Editing a nanobody against a DUF2185 domain-containing protein

An exposed leucine on a strand marks the binding site of the target, a DUF2185 domain-containing protein from Gammaproteobacteria. The binder is a nanobody that meets this strand and its surroundings mainly through framework residues and CDR3. Every structure and binding effect described here is computed, and none is measured.

Target: MSNTNTPAWKFNDPPNVAVIARKNIFTHGDVIVYVTHDSDDGCWQFHTAQPEAVDINDACLVSLQSIVEHDPTIEQLAALPLGWCASRSSVHQGWEMGPLAE

Starting nanobody: QVQLQESGGGLVQPGSSLRLSCAASGFTFSNFNMHWVRQAPGKGPEWVSSIGADDGGTNYATSVKGRFSISRDNPSKTLYLQMNSLRPEDSAVYYCAASEDDDTPWILASGEYRGQGTQVTVSS

In silico complex, binder last:
Amino acid sequence: MSNTNTPAWKFNDPPNVAVIARKNIFTHGDVIVYVTHDSDDGCWQFHTAQPEAVDINDACLVSLQSIVEHDPTIEQLAALPLGWCASRSSVHQGWEMGPLAE
Amino acid sequence: QVQLQESGGGLVQPGSSLRLSCAASGFTFSNFNMHWVRQAPGKGPEWVSSIGADDGGTNYATSVKGRFSISRDNPSKTLYLQMNSLRPEDSAVYYCAASEDDDTPWILASGEYRGQGTQVTVSS
């Protein structure tokens, strides 16, 4: 355990693993409502709406620890399997999990 | 001003190799972790590989491990990606990116810490 604000790390991925996130999470404080754990590359992605297409100009590369520090409710997804996604309607709602369909 | 410029892309057949380069200026290159990210048309961005500033430790996406090799040359301020055994699914625009610290958010989409990209097309 190496991070300063979390007593135990919940994810199988290391805290410093690179993940993709919508940049407005950090620039505008927009709520994470759609998360994917991609089977193709093993990467996590964090979105503020279910994307139809993600423009690279709207994305940033951050550590997984940075996401969890920003929104601790992401820890609820620590067991989300490869090839699955999670969605919710707001920060106050629970996550609905399912396989990445499309 | 910070600049990152990728080069070395092209149109190749499956099984071919390419070496991408990323020339950096305007920041202390040796202090930054460096990354390759790619995006195919109609798809979201995909992380490819990273190399650490401190120990030069490398990490790879599962889909490229064993085929791609990331390296850096700090005196020439250049990041490389050697891509072997290329497949059609590797076709994408490849971007290099820099981050100062793994625990600090970085804006991948900013022109300040991401290049304009180089196109790789693998077609049979």
């Amino acid at each position: 355990m190496s991070n300063t604000n979390t007593p135990a790390w919940k994810f199988n991925d290391p805290p410093n693993v690179a993940v993709i996130a919508r940049k407005n999470i950090f620039t505008h404080g927009d709520v994470i409502v759609y998360v994917t754990h991609d089977s193709d590359d093993g990467c996590w992605q964090f979105h503020t709406a279910q994307p139809e297409a993600v423009d690279i100009n709207d994305a940033c590369l951050v550590s997984l620890q940075s996401i969890v520090e920003h929104d601790p409710t992401i820890e609820q997804l620590a067991a989300l399997p490869l090839g699955w996604c999670a969605s919710r309607s707001s920060v106050h709602q629970g996550w609905e999990m399912g396989p990445l369909a499309e | 001003q910070v600049q990152l410029q990728e080069s070395g892309g092209g149109l190749v057949q499956p099984g071919s190799s390419l070496r991408l380069s990323c020339a950096a200026s305007g920041f202390t290159f040796s202090n930054f972790n460096m990354h390759w990210v790619r995006q195919a048309p109609g798809k979201g961005p995909e992380w490819v590989s990273s190399i650490g500033a401190d120990d030069g430790g490398t990490n790879y996406a599962t889909s490229v491990k064993g085929r791609f090799s990331i390296s850096r040359d700090n005196p020439s301020k250049t990041l490389y990606l050697q891509m072997n055994s290329l497949r059609p699914e590797d076709s994408a625009v490849y971007y290099c990116a820099a981050s100062e610290d793994d625990d600090t958010p970085w804006i991948l989409a900013s022109g300040e810490y991401r290049g304009q990209g180089t196109q790789v097309t693998v077609s049979s």

Numbering is sequential along each chain and follows no antibody scheme. At the start, binder H35 and V37 rest on target L61, while binder Y95 and R114 lie against target I56. In CDR3, D102, P105 and L108 meet target N16, V62 and C60, respectively. All edits are to the binder, and each mutant is built from and compared with the template, the best design so far.

Mutant 1. S50N+L108R is predicted to bind worse. In the template, S50 of CDR2 grazes target A18 and L108 leans on target C60. The mutant has no reliable pose, so its contacts are unknown. A charge may be unwelcome at that nonpolar contact, but either edit could be responsible.

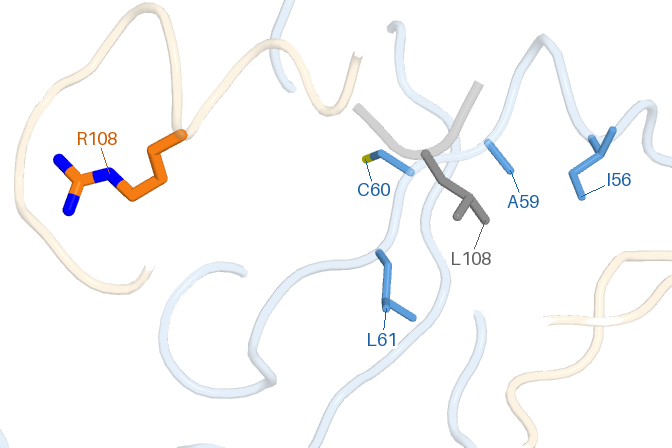
L108R near target I56, A59, C60 and L61, with the old side chain gray, the new one orange and the target's residues blue. Dashes in these pictures mark polar contacts in a single prediction; a bond that most other predictions lack is treated as absent in the text.

Mutant 2. D102S+P105Y scores level with the template, which stays. Serine gives up the aspartate's contact with target N16, while tyrosine keeps target V62 and reaches target S63. The binder's own S63 gains a hydrogen bond to the backbone of target D40. Gains and losses may cancel.

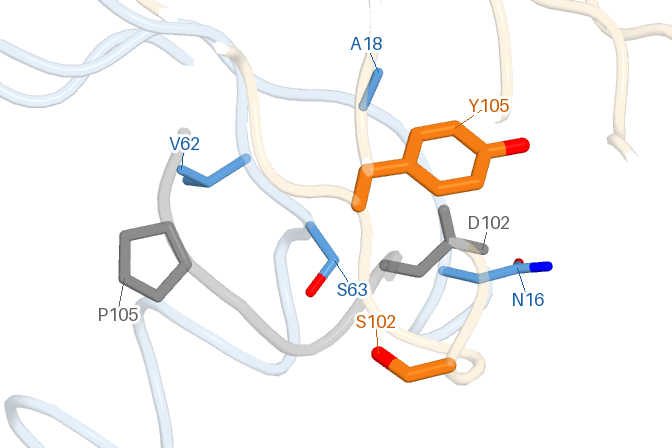
D102S+P105Y beside target N16, A18, V62 and S63.

Mutant 3. With S50L+L108Y, predicted affinity decreases. Larger side chains replace those near target A18 and C60, and no dependable pose emerges. Crowding is plausible, though the two edits cannot be told apart.

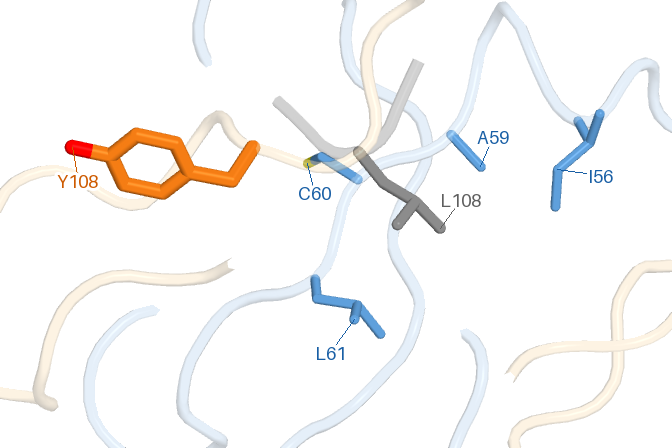
L108Y with target I56, A59, C60 and L61.

Mutant 4. P105Y alone leaves predicted affinity about the same and is not kept. Proline sits against target V62, whereas the tyrosine only brushes target S63. The larger ring seems to find no firm seat in this template.

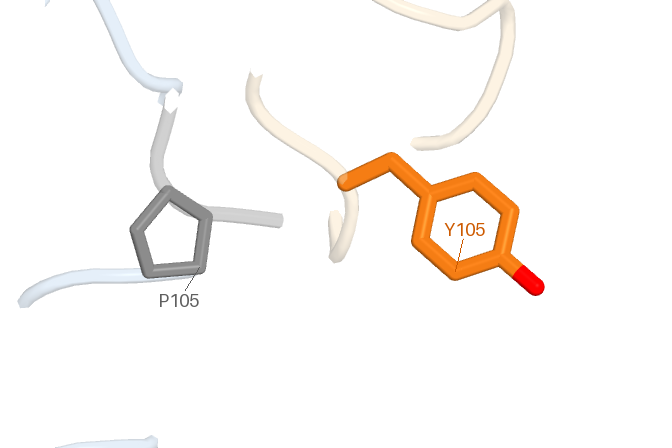
P105Y, with no target residue near enough to draw.

Mutant 5. D102H is predicted to bind about as well as the template. Histidine loses the contact with target N16 and finds no lasting replacement. Together with mutant 2, this suggests that the aspartate's contact contributes little.

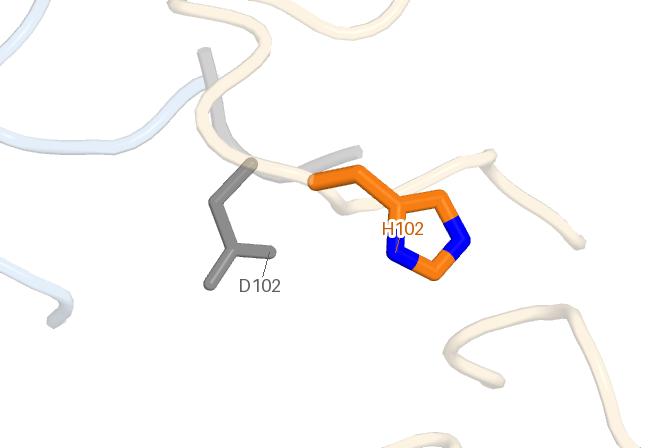
D102H, with no target residue within drawing range.

Mutant 6. I107P+L108T scores on a par with the template, still the starting design. Proline skims target C60 as isoleucine does, and threonine loses the leucine's packing there. Binder R114 gains hydrogen bonds to the backbone of target I56 and A59 but comes near the like charge of target K23, so these shifts may offset one another.

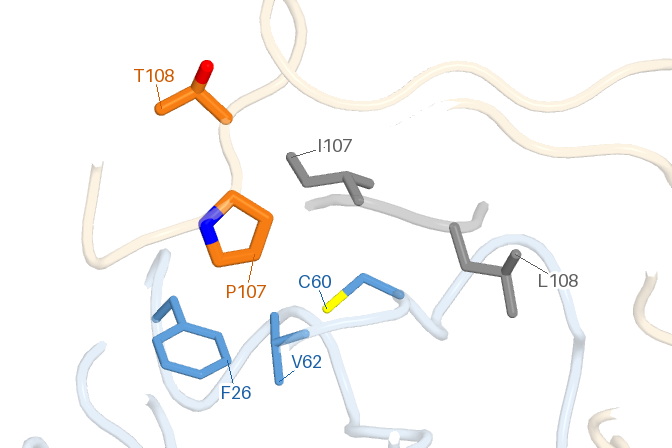
I107P+L108T near target F26, C60 and V62.

Mutant 7. P105Y+A109L is predicted to boost binding and becomes the template. Alanine has no stable contact, but leucine nestles against target I56, A59 and C60 and pairs backbone to backbone with A59. Y105 lies on target V62 and S63 and hydrogen-bonds to the backbone of target N16. Framework T62 and S63 also engage target D41. Since P105Y alone is neutral, the gain appears to need leucine filling this nonpolar patch, perhaps in cooperation with the tyrosine.

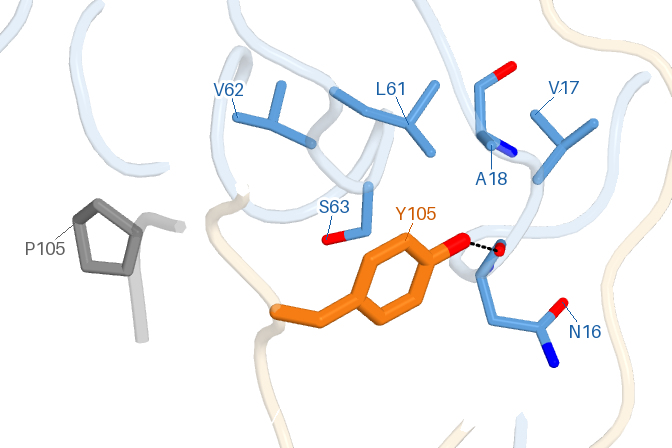
P105Y among target N16, V17, A18, L61, V62 and S63.

Mutant 8. W106E+L109A scores far below the template. The edits remove a tryptophan lying on target F26, V62 and S66, along with the leucine on target I56, A59 and C60, and the mutant cannot be placed with confidence. Losing both hydrophobic side chains while adding a charge is the likely cause, though their shares are unknown.

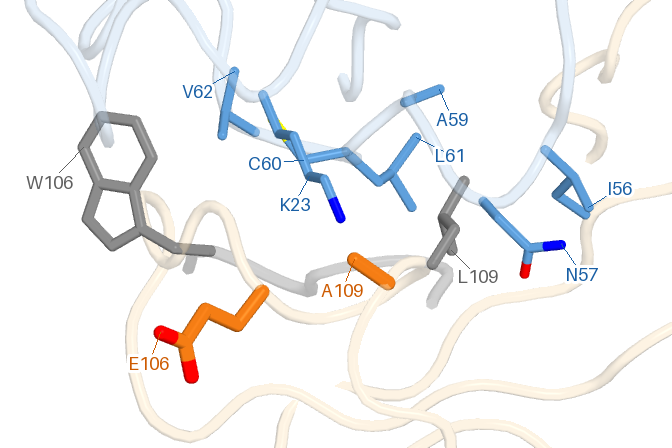
W106E+L109A with target residues including I56, A59, C60 and V62.

Mutant 9. N59A+S110V is predicted to diminish binding. Alanine drops a faint CDR2 contact with target N16. Valine, lacking a hydroxyl, loses the serine's hydrogen bond to target K23 as well as its contact with target N57. CDR3 also shifts: the backbone bond to target L61 passes from binder I107 to L108, and Y105 no longer rests on target V62 and S63. S110V looks the likelier cause but is not tested alone.

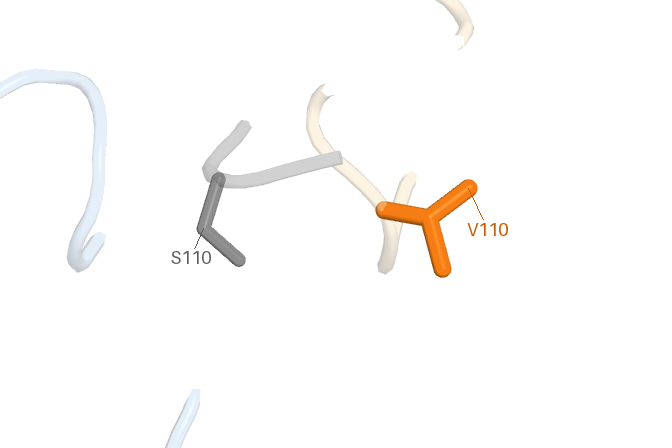
S110V, with no target residue close enough to appear.

Mutant 10. W106R+I107D scores below the template and yields no trustworthy pose. In the template, W106 covers target F26 and V62, and I107 holds target L61 through both side chain and backbone. Charged groups are costly to bury, which probably makes this pair a poor match for that nonpolar surface.

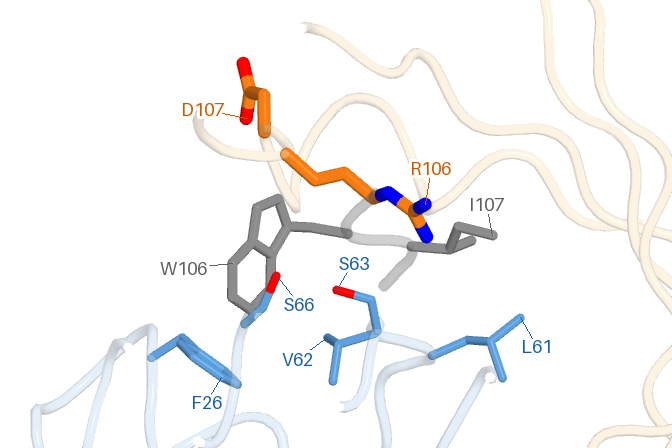
W106R+I107D beside target F26, L61, V62, S63 and S66.

Mutant 11. With W106F, predicted affinity increases greatly, and the edit is carried forward. Phenylalanine keeps the tryptophan's contacts with target F26 and V62 and trades target S66 for C60. The smaller, wholly nonpolar ring presumably fits this hydrophobic patch more snugly.

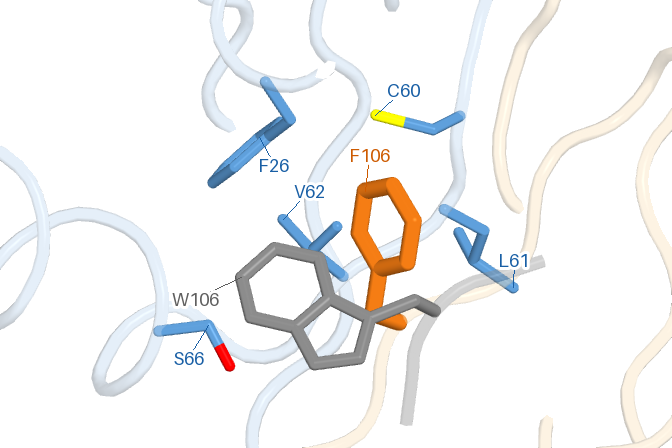
W106F with target F26, C60, L61, V62 and S66.

Mutant 12. T104N+S110N is predicted to bind better and takes over as the template. Threonine rests on target Q65, whereas N104 hydrogen-bonds to target S63, S66 and E69. N110 touches target K23 and N57 without the serine's hydrogen bond. Elsewhere, the Y105 backbone gains a bond to target S63, and framework Q39 meets target D55. An amide both donates and accepts hydrogen bonds, which may suit the polar cluster facing position 104, but neither edit is isolated.

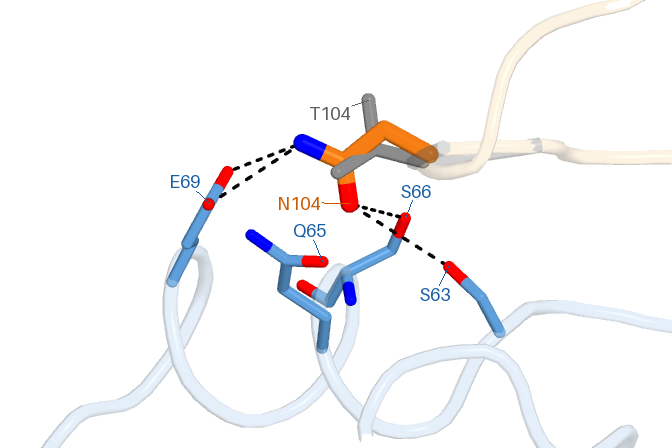
T104N beside target S63, Q65, S66 and E69.

Mutant 13. N104T+L109Q is predicted to bind far worse. Threonine exchanges the asparagine's hydrogen bonds for glancing contacts. Glutamine leaves the leucine's seat on target I56, A59, C60 and L61, loses the backbone bond to A59, and merely grazes target K23 and N57. Framework V37 and Q39 lose packing too, as CDR3 rearranges. Either edit may set off this wider disruption.

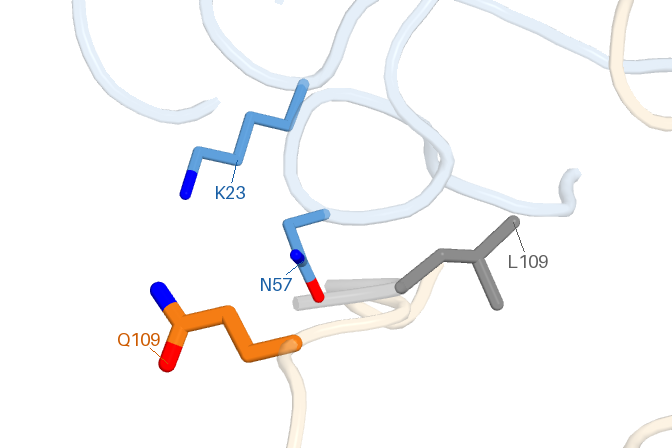
L109Q near target K23 and N57.

Mutant 14. I107V leaves predicted binding essentially unchanged and is not adopted. Valine keeps both the packing and the backbone hydrogen bond with target L61, so the extra methyl group of isoleucine appears dispensable.

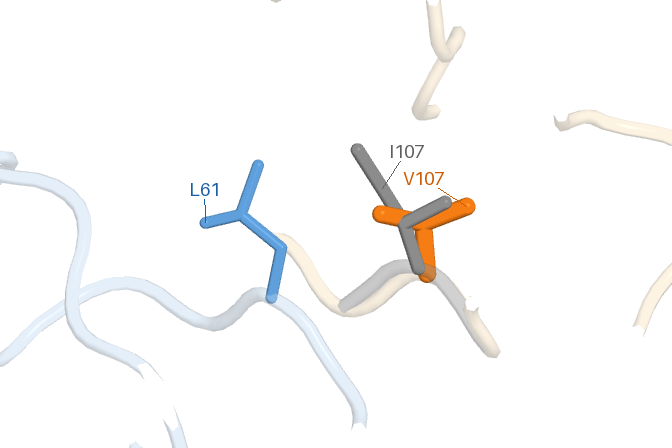
I107V next to target L61.

Mutant 15. L108N scores below the template. Leucine now lies against target K23, and asparagine replaces that packing with a hydrogen bond, while the Y105 backbone loses a bond to target S63. A hydrogen bond in competition with water may not repay these losses.

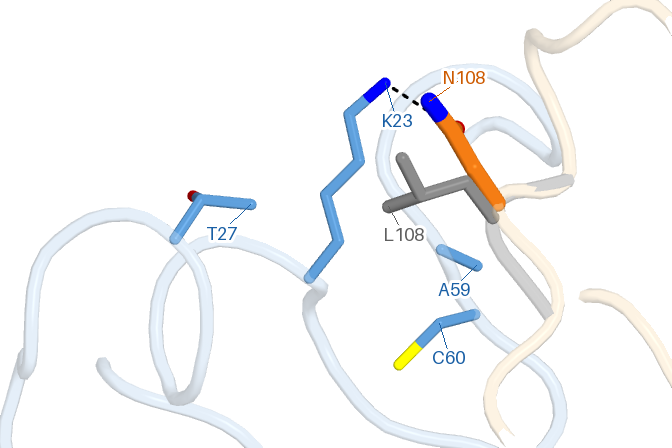
L108N with target K23, T27, A59 and C60.

Mutant 16. With Y105S, predicted affinity decreases sharply. Tyrosine spans target A18, V62 and S63 and hydrogen-bonds to the backbone of target N16 and A18, whereas serine only skims target L61 and V62. Framework Q39 and T62 lose contacts, and a new salt bridge from binder K43 to target D40 does not compensate. In this template, the ring's reach seems to brace the interface.

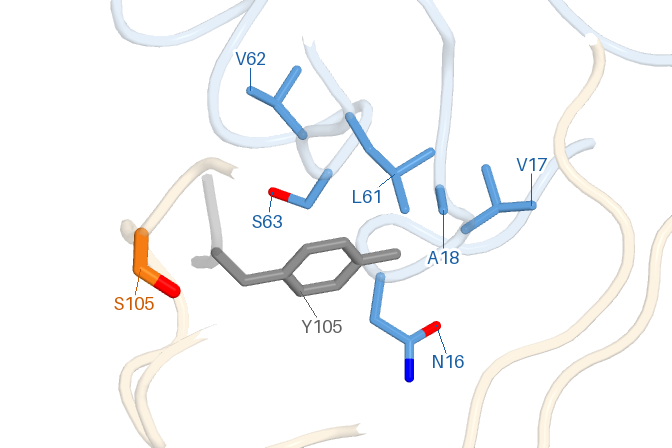
Y105S among target N16, V17, A18, L61, V62 and S63.

Mutant 17. E100D+L108N is predicted to diminish binding. Neither acid at CDR3 position 100 holds a contact with the target. N108 again swaps packing for a hydrogen bond to target K23, and the Y105 backbone again loses a bond to target S63. The match with mutant 15 points to L108N as the cause.

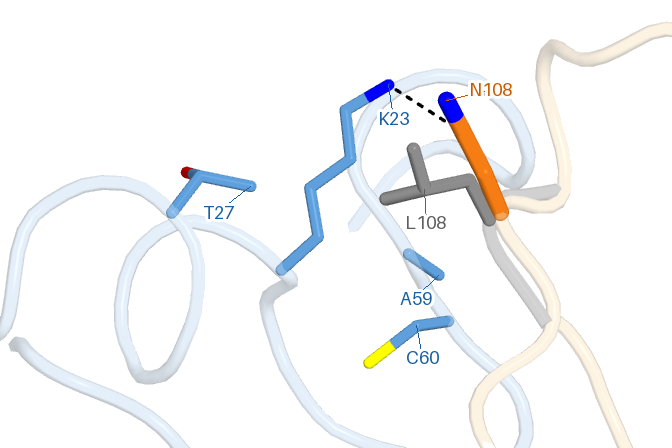
L108N beside target K23, T27, A59 and C60.

The best design is mutant 12, which carries T104N+P105Y+W106F+A109L+S110N relative to the start. It is predicted to bind far better than the starting nanobody, and its interface is modelled with moderate confidence.

Final nanobody: QVQLQESGGGLVQPGSSLRLSCAASGFTFSNFNMHWVRQAPGKGPEWVSSIGADDGGTNYATSVKGRFSISRDNPSKTLYLQMNSLRPEDSAVYYCAASEDDDNYFILLNGEYRGQGTQVTVSS

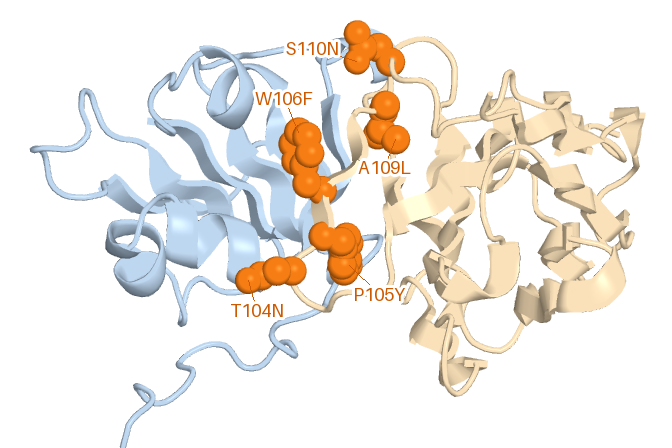
The whole final complex, with the target pale blue, the binder pale orange and side chains that differ from the start as orange spheres.

The predictions favor a CDR3 that runs along the target strand from A59 to S63, making backbone hydrogen bonds from binder positions 105, 107 and 109. They favor phenylalanine over tryptophan at 106, against target F26, C60 and V62, and leucine at 109, against target I56, A59 and C60. With that leucine present, tyrosine at 105 bridges to target N16 and A18. Isoleucine or valine serves at 107, over target L61. At the polar edges, asparagines at 104 and 110 are favored as a pair, the first facing target S63, S66 and E69 and the second target K23 and N57. Unedited framework and CDR1 residues complete the interface around target D41, I56 and L61.

The predictions argue against serine at binder position 105 and against asparagine in place of leucine at 108. On the weaker evidence of paired edits, they also disfavor charges at 106 to 108, a small or polar side chain at 109, valine at 110, and enlarging 50 and 108 together.